The target was L-dopachrome isomerase from Plasmodium, and the binder was a nanobody (VHH) modelled against a site made of helical and loop residues.

Target sequence: MPCCQVSTNINASDDDAKKALSQIENAISQVLGKPLGYIMSNLDYQKHMRFGGSHDGFCFVRVTSLGGINKSNNSSLADKITKILASTLNVKSERVFIEFKDCSAQNFAFNGSLFG

Starting nanobody sequence: QLQLVESGGGLVQAGGSLRLSCTASGSSNYMGWFRQGPGKEREFVAYIDVSTGSAYYADSVKGRFTISRDNAKNTLYLQMNSLKSEDTAVYYCAADPDGRVAYNVWGKGTRVTVSS

Modelled complex:
Amino acid sequence: MPCCQVSTNINASDDDAKKALSQIENAISQVLGKPLGYIMSNLDYQKHMRFGGSHDGFCFVRVTSLGGINKSNNSSLADKITKILASTLNVKSERVFIEFKDCSAQNFAFNGSLFG
Amino acid sequence: QLQLVESGGGLVQAGGSLRLSCTASGSSNYMGWFRQGPGKEREFVAYIDVSTGSAYYADSVKGRFTISRDNAKNTLYLQMNSLKSEDTAVYYCAADPDGRVAYNVWGKGTRVTVSS
């Protein structure tokens, strides 16, 4: 059930975007132990984004999961995701910002039913 | 409702081996092992895709642990070799019996203590 949303002003090629998302899903699966079939991801191109007073290349990442959101896992994912985006999108690592959100079962639904 | 019962935990010397079992009362597409060491958060160990037999491992156990399943007995195994003191934990079996895209059924755990 993990979800990874990448918002970026980098206009990535289709191949680079697909590669980034596939590698992020693999990282999430390896760290959280969630099957690849449970993971969803997207890369959303936002023509106008700012961070630190600059329009330079930037990624804002949101990782949401039912469990597995803790300091140890978050640190591992932050390192892996930052490296993935740096290599696939050529974004500077200091312009990758990641929010981790632990979601309760009652606040997530699939196939018309809540998880909790 | 699916029930998961772990067994096979115990005291073992460092460098030794131990085999954990998890008997399931029903089927699931994915099954996994997680563990919680003293004063630590629950962490991923291994999971298996029941339909394909594909196995996936956390970095800390890769090459030492093997996850497998006996479909006829509806039993999940974790073969643990070259055990280290860091492997001391309560080991939990987890499953997703209803395709809810989350591990939503957990066993009560079996304790593994690795002594030096």

The site comprised target Ser29, Gln30, Val31, Leu32, Gly37 and Tyr38 in helices, and Met1, Gly33, Lys34, Pro35, Leu66, Asn70, Phe110, Leu114 and Phe115 in loops. Numbering ran sequentially along each chain and followed no antibody scheme. All structures and effects on binding came from a structure prediction model, not from experiments. Every substitution was in the binder, and each design was built from and compared with the working design, the best one so far.

Design 1 introduced Y47H into the starting nanobody, where Tyr47 hydrogen-bonded to target Ser29 and lay against Gly33, Lys34 and Pro35. The substitution was predicted to be damaging. No reliable complex emerged, but the smaller, more polar histidine may have covered this loop less well.

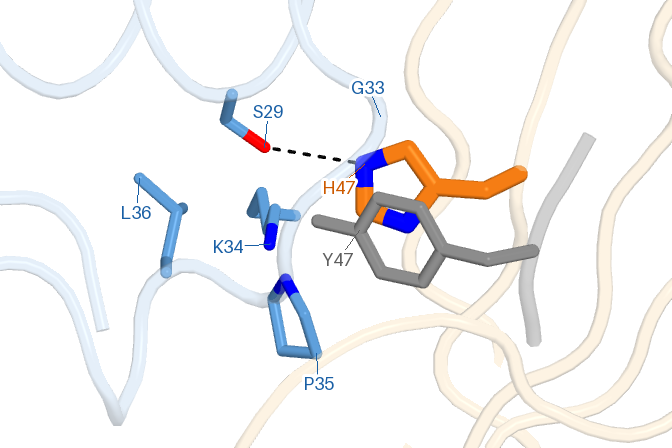
Binder Y47H is shown with the old side chain gray, the new one orange and target residues, including Ser29, Gly33, Lys34 and Pro35, blue. Throughout, dashed lines are the polar contacts of just the one model drawn; the text follows the consensus of the predictions, so the two can differ.

Design 2 combined Y30M and Y47F, replacing one tyrosine that rested on target Pro35 and Tyr38 and another that contacted Ser29 and the Gly33–Pro35 loop. This pair was predicted to be damaging. The nanobody could not be placed with confidence, and neither substitution could be singled out.

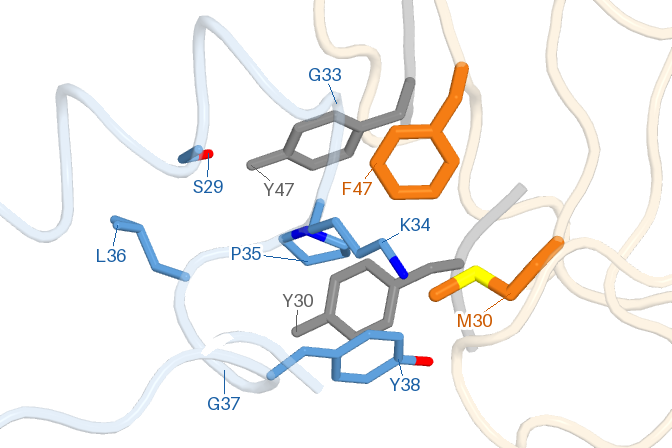
Binder Y30M and Y47F are shown with target Ser29, Gly33, Pro35 and Tyr38.

Design 3 carried A102D, at an alanine that only grazed target Tyr38, Leu66 and Phe115. Predicted to be strongly advantageous, it became the working design. Asp102 formed a salt bridge with target Lys34, hydrogen-bonded to the Met1 backbone, and packed against both residues, Leu66 and Phe115. Binder Arg100 gained a hydrogen bond to the target Phe110 backbone and binder Tyr103 settled against target Lys34 and Tyr38, although binder Tyr47 lost its hydrogen bond. The carboxylate probably satisfied polar partners that alanine had left unused.

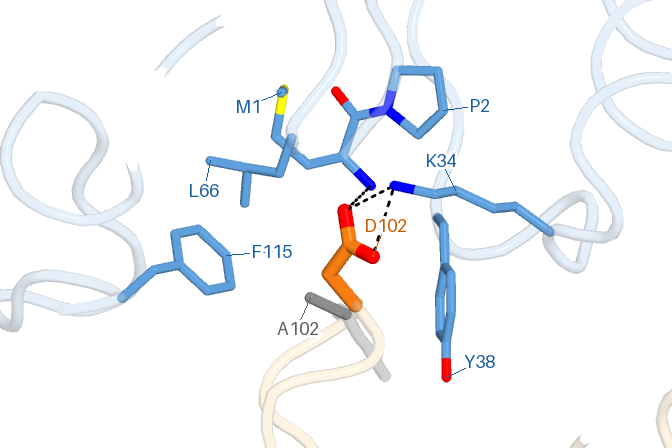
Binder A102D is shown with target Met1, Lys34, Leu66 and Phe115.

Design 4 paired Y47F with D98P. Binder Tyr47 lay on target Gly33–Pro35, whereas binder Asp98 had no persistent target contact. The combination was predicted to be advantageous, and both substitutions were carried forward. Phe47 kept the loop contacts, Pro98 made no stable ones, and binder Arg100 lost hydrogen bonds to the backbones of target Phe110 and Ser113. These contacts did not explain the gain.

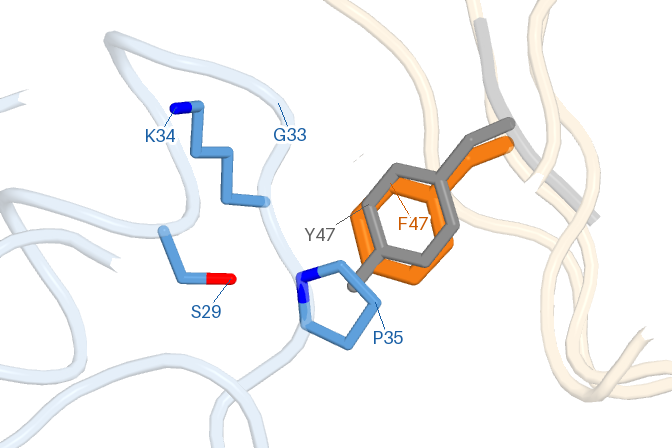
Binder Y47F is shown beside target Ser29 and Gly33–Pro35.

Design 5 applied F47Y alone, returning a hydroxyl to the ring on target Gly33–Pro35. The change was predicted to be strongly damaging. Tyr47 regained its hydrogen bond to target Ser29, and binder Asp59 formed a salt bridge with target Lys80. However, binder Arg100 lost its bond to the target Leu114 backbone, and binder Tyr103 left target Tyr38. Phenylalanine was thus preferred in this background, perhaps because accommodating the hydroxyl shifted the rest of the interface.

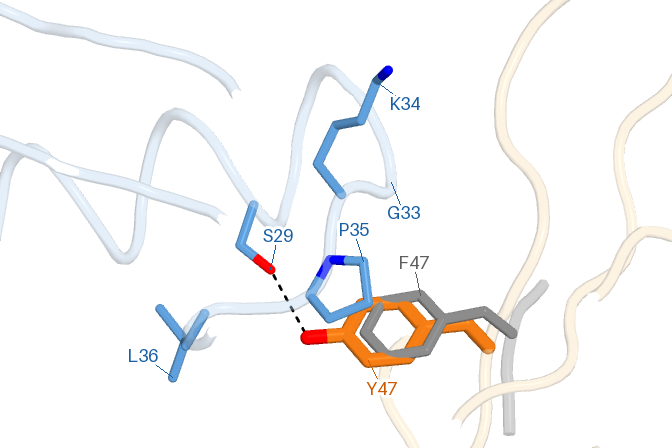
Binder F47Y is shown beside target Ser29 and Gly33–Leu36.

Design 6 contained F47D and N104F, exchanging the ring on target Gly33–Pro35 and an asparagine that brushed target Phe115. Together they were predicted to be severely damaging, and no dependable binding geometry was obtained. Placing a charge against a largely nonpolar patch was a plausible cause, although Phe104 may have contributed.

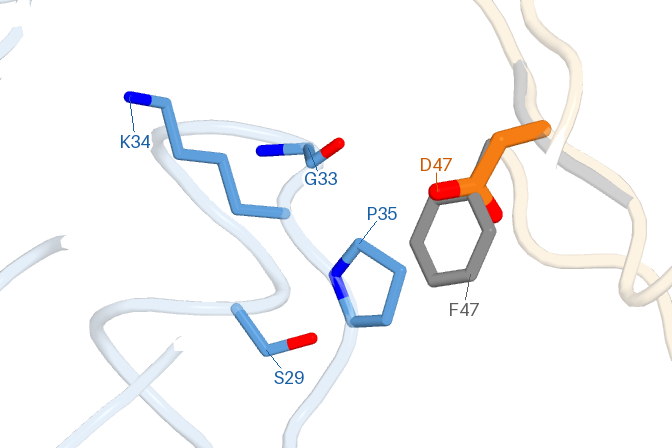
Binder F47D, overlaid on the earlier design's pose, is shown with target Ser29 and Gly33–Pro35.

Design 7 introduced V101F and D102E. Binder Val101 shared a backbone-to-backbone hydrogen bond with target Met1 and touched Tyr38, Phe110 and Phe115, while binder Asp102 bonded to target Met1 and Lys34. The enlargements were predicted to be strongly damaging. Glu102 retained the salt bridge and Phe101 contacted target Met1, Tyr38 and Phe110, but both hydrogen bonds to Met1 disappeared. The added bulk probably displaced the binder loop from the target's N-terminus.

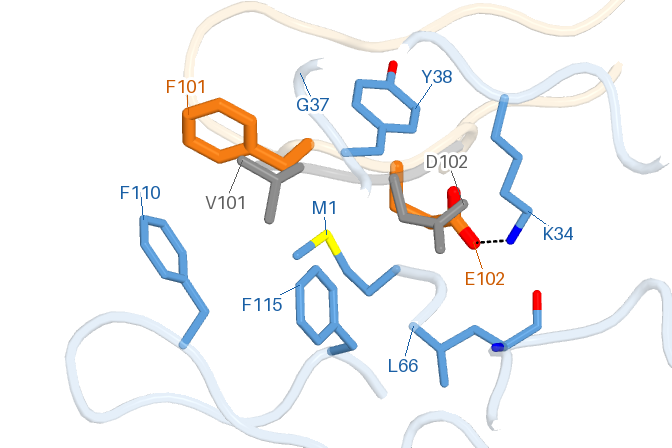
Binder V101F and D102E are shown with target Met1, Lys34, Tyr38 and Phe110.

In design 8, R100F and D102Y replaced the arginine bonded to the target Leu114 backbone and the aspartate engaging target Met1 and Lys34. A heavily damaging effect was predicted. Phe100 scarcely reached target Tyr38 and Phe115, and Tyr102 packed only against Leu66 and Phe115. The rings apparently could not compensate for the lost hydrogen bonds and salt bridge.

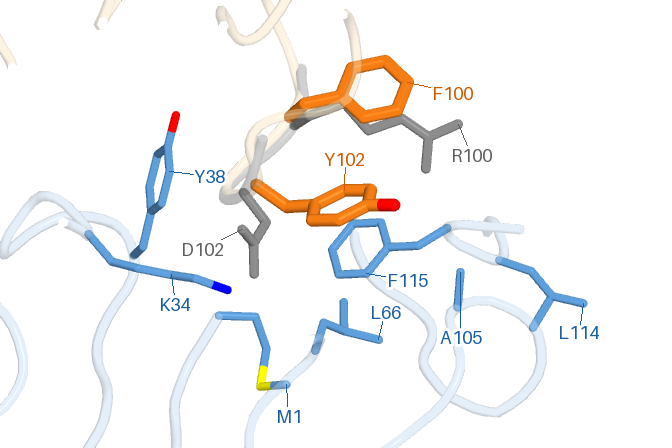
Binder R100F and D102Y are shown with target Met1, Lys34, Leu114 and Phe115.

Design 9 combined P97S, at a proline without lasting target contact, and R100W, at the arginine bonded to target Leu114. The pair was predicted to be advantageous and entered the working design. Trp100 rested on target Phe115, binder Tyr103 gained packing against target Gly33, and Ser97 found no steady partner. Aromatic packing may have outweighed the lost hydrogen bond, but an effect of Ser97 on loop shape could not be excluded.

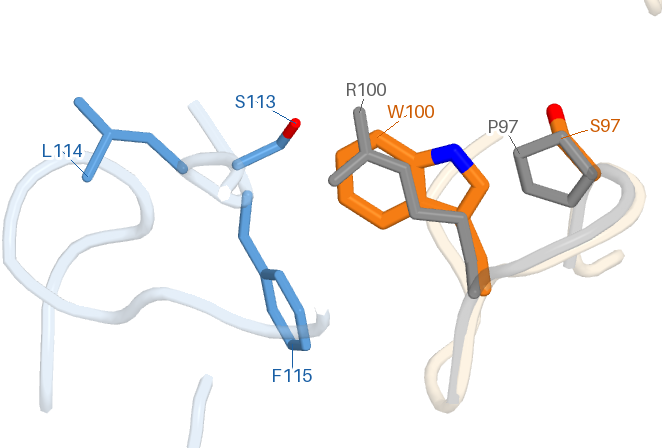
Binder P97S and R100W are shown with target Ser113, Leu114 and Phe115.

Design 10 carried W100M and D102T, altering the tryptophan on target Phe115 and the aspartate contacting target Met1, Lys34 and Leu66. These substitutions were predicted to be damaging. Met100 still touched target Phe115, while Thr102 lay against Leu66 and Phe115 without the bonds to Met1 and Lys34. Losing those bonds was a likely cause, though it was not isolated.

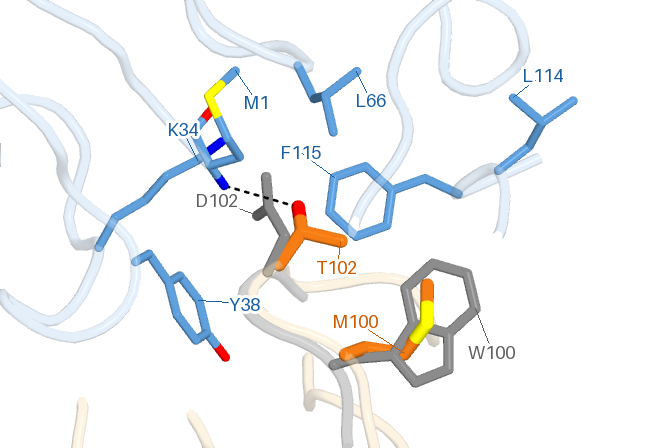
Binder W100M and D102T are shown with target Met1, Lys34, Leu66 and Phe115.

In design 11, Y30L replaced the ring on target Pro35 and Tyr38, and F47R the ring on target Gly33–Pro35. The result was predicted to be strongly damaging. Leu30 kept the same partners and Arg47 hydrogen-bonded to the target Gly33 backbone. Elsewhere, binder Tyr57 lost its backbone hydrogen bond to target Gln30, and binder Tyr103 stopped packing against target Gly33 and Pro35. One or both rings may have helped to seat the surrounding interface.

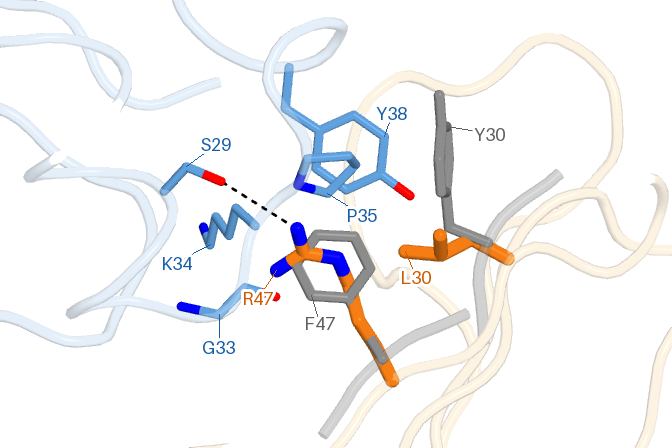
Binder Y30L and F47R are shown with target Gly33–Pro35 and Tyr38.

Design 12 joined D102L with Y103P. Binder Asp102 engaged target Met1, Lys34 and Leu66, and binder Tyr103 hydrogen-bonded to the target Gly33 backbone while covering Gly33–Pro35 and Tyr38. Replacing both was predicted to be severely damaging. No trustworthy arrangement of the complex resulted, possibly because both polar side chains were gone and proline constrained the backbone.

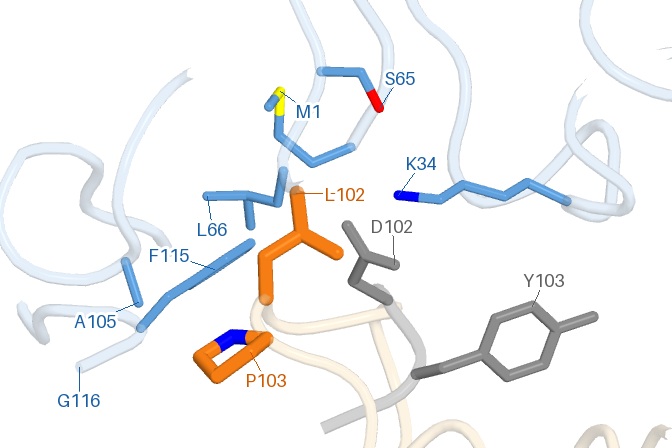
Binder D102L and Y103P, overlaid on the earlier design's pose, are shown with target Met1, Lys34, Leu66 and Phe115.

Design 13 made the single substitution D102I at the aspartate bonded to target Met1 and Lys34. It was predicted to be strongly damaging. Ile102 touched target Lys34, Pro35 and Tyr38 without polar bonds, and binder Val101 lost both its backbone bond to target Met1 and its contact with Tyr38. This suggested that the aspartate also held its neighbor in register.

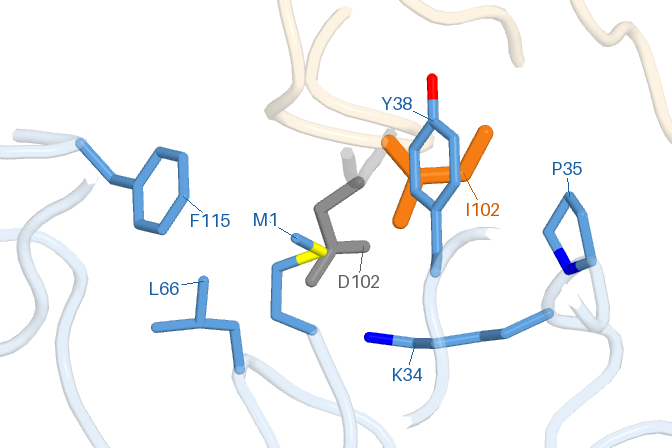
Binder D102I is shown with target Met1, Lys34, Pro35 and Tyr38.

Design 14 introduced F47L and W100G at the rings lying on target Gly33–Pro35 and Phe115, respectively. The prediction was again strongly damaging, and the nanobody's placement was uncertain. Reduced packing surface at two separate patches was a reasonable explanation, but the share of each was unknown.

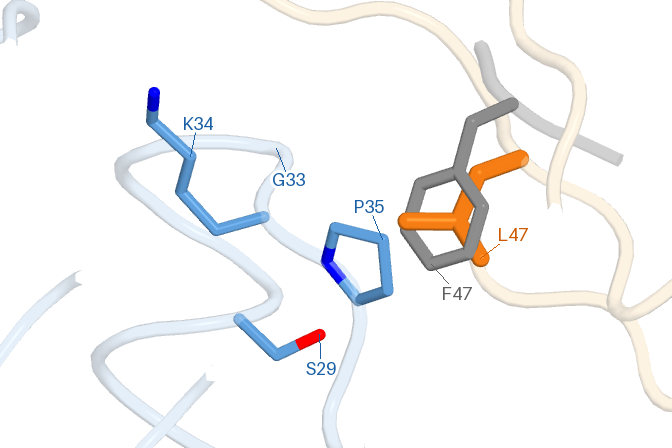
Binder F47L is shown beside target Ser29 and Gly33–Pro35.

Design 15 carried D96Q, at an aspartate that hydrogen-bonded to and packed against target Tyr38. This exchange was predicted to be highly damaging. Gln96 preserved both interactions, yet binder Val101, Asp102 and Tyr103 lost packing against target Tyr38, Met1 and Gly33, respectively. The longer, neutral side chain may have kept its partner at the expense of the loop's overall fit.

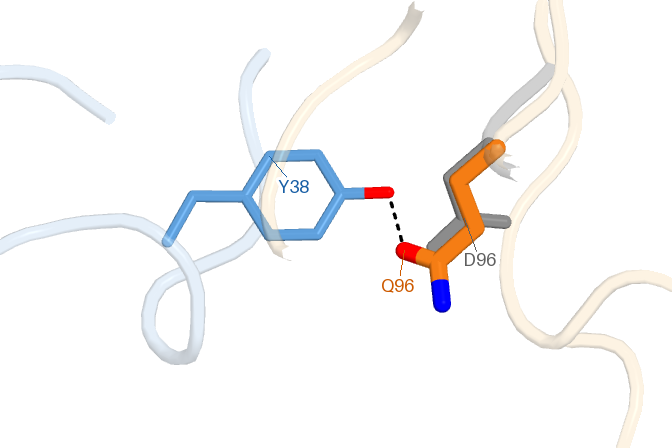
Binder D96Q is shown with target Tyr38.

Design 16 combined F47W, at the ring on target Gly33–Pro35, with V101Q, at the valine bonded to target Met1 and nestled among Tyr38, Phe110 and Phe115. The pair was predicted to be strongly damaging. Trp47 added a hydrogen bond to the target Gly33 backbone, but Gln101 merely touched target Met1 and Phe110, without the backbone bond. Binder Phe44 also lost contact with target Leu32, and binder Tyr57 its bond to target Gln30. Either larger side chain could have disturbed the fit.

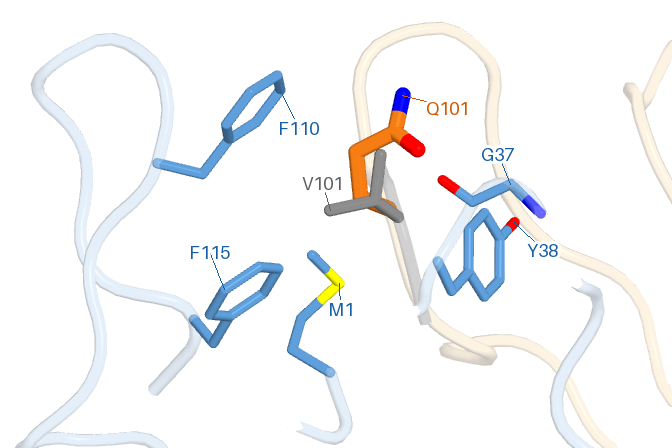
Binder V101Q is shown with target Met1, Tyr38, Phe110 and Phe115.

Design 9 was the best overall. It differed from the starting nanobody by Y47F, P97S, D98P, R100W and A102D, a set predicted to be strongly advantageous.

Sequence of design 9: QLQLVESGGGLVQAGGSLRLSCTASGSSNYMGWFRQGPGKEREFVAFIDVSTGSAYYADSVKGRFTISRDNAKNTLYLQMNSLKSEDTAVYYCAADSPGWVDYNVWGKGTRVTVSS

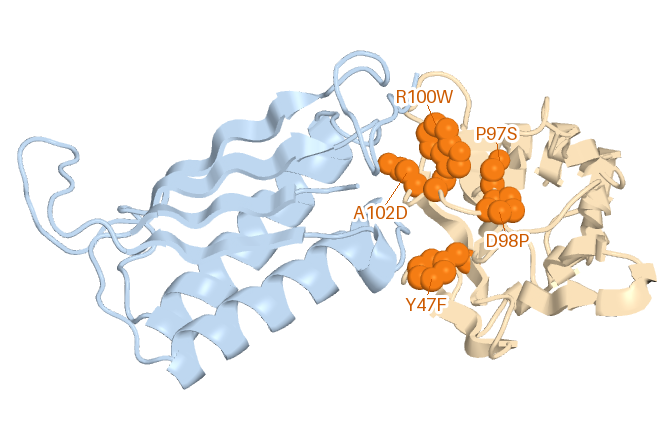
The whole final complex is shown with the target pale blue, the binder pale orange and the side chains that differ from the start as orange spheres.

Above all, the predictions favored aspartate at binder position 102, where a short carboxylate reached both the Met1 backbone and Lys34 of the target. Around it they favored a compact Val101 pairing its backbone with target Met1, and Asp96 rather than glutamine against target Tyr38. Phenylalanine was preferred at binder position 47, over target Gly33–Pro35. Binder Tyr30 and Tyr103 against target Pro35 and Tyr38, and binder Trp100 on target Phe115, supplied further aromatic packing, although these were varied only in pairs, and the value of binder Ser97 and Pro98 remained unresolved. The predictions disfavored designs that replaced Asp102, enlarged position 96 or 101, or put polar, charged or differently sized side chains at position 47, even when these brought a new hydrogen bond.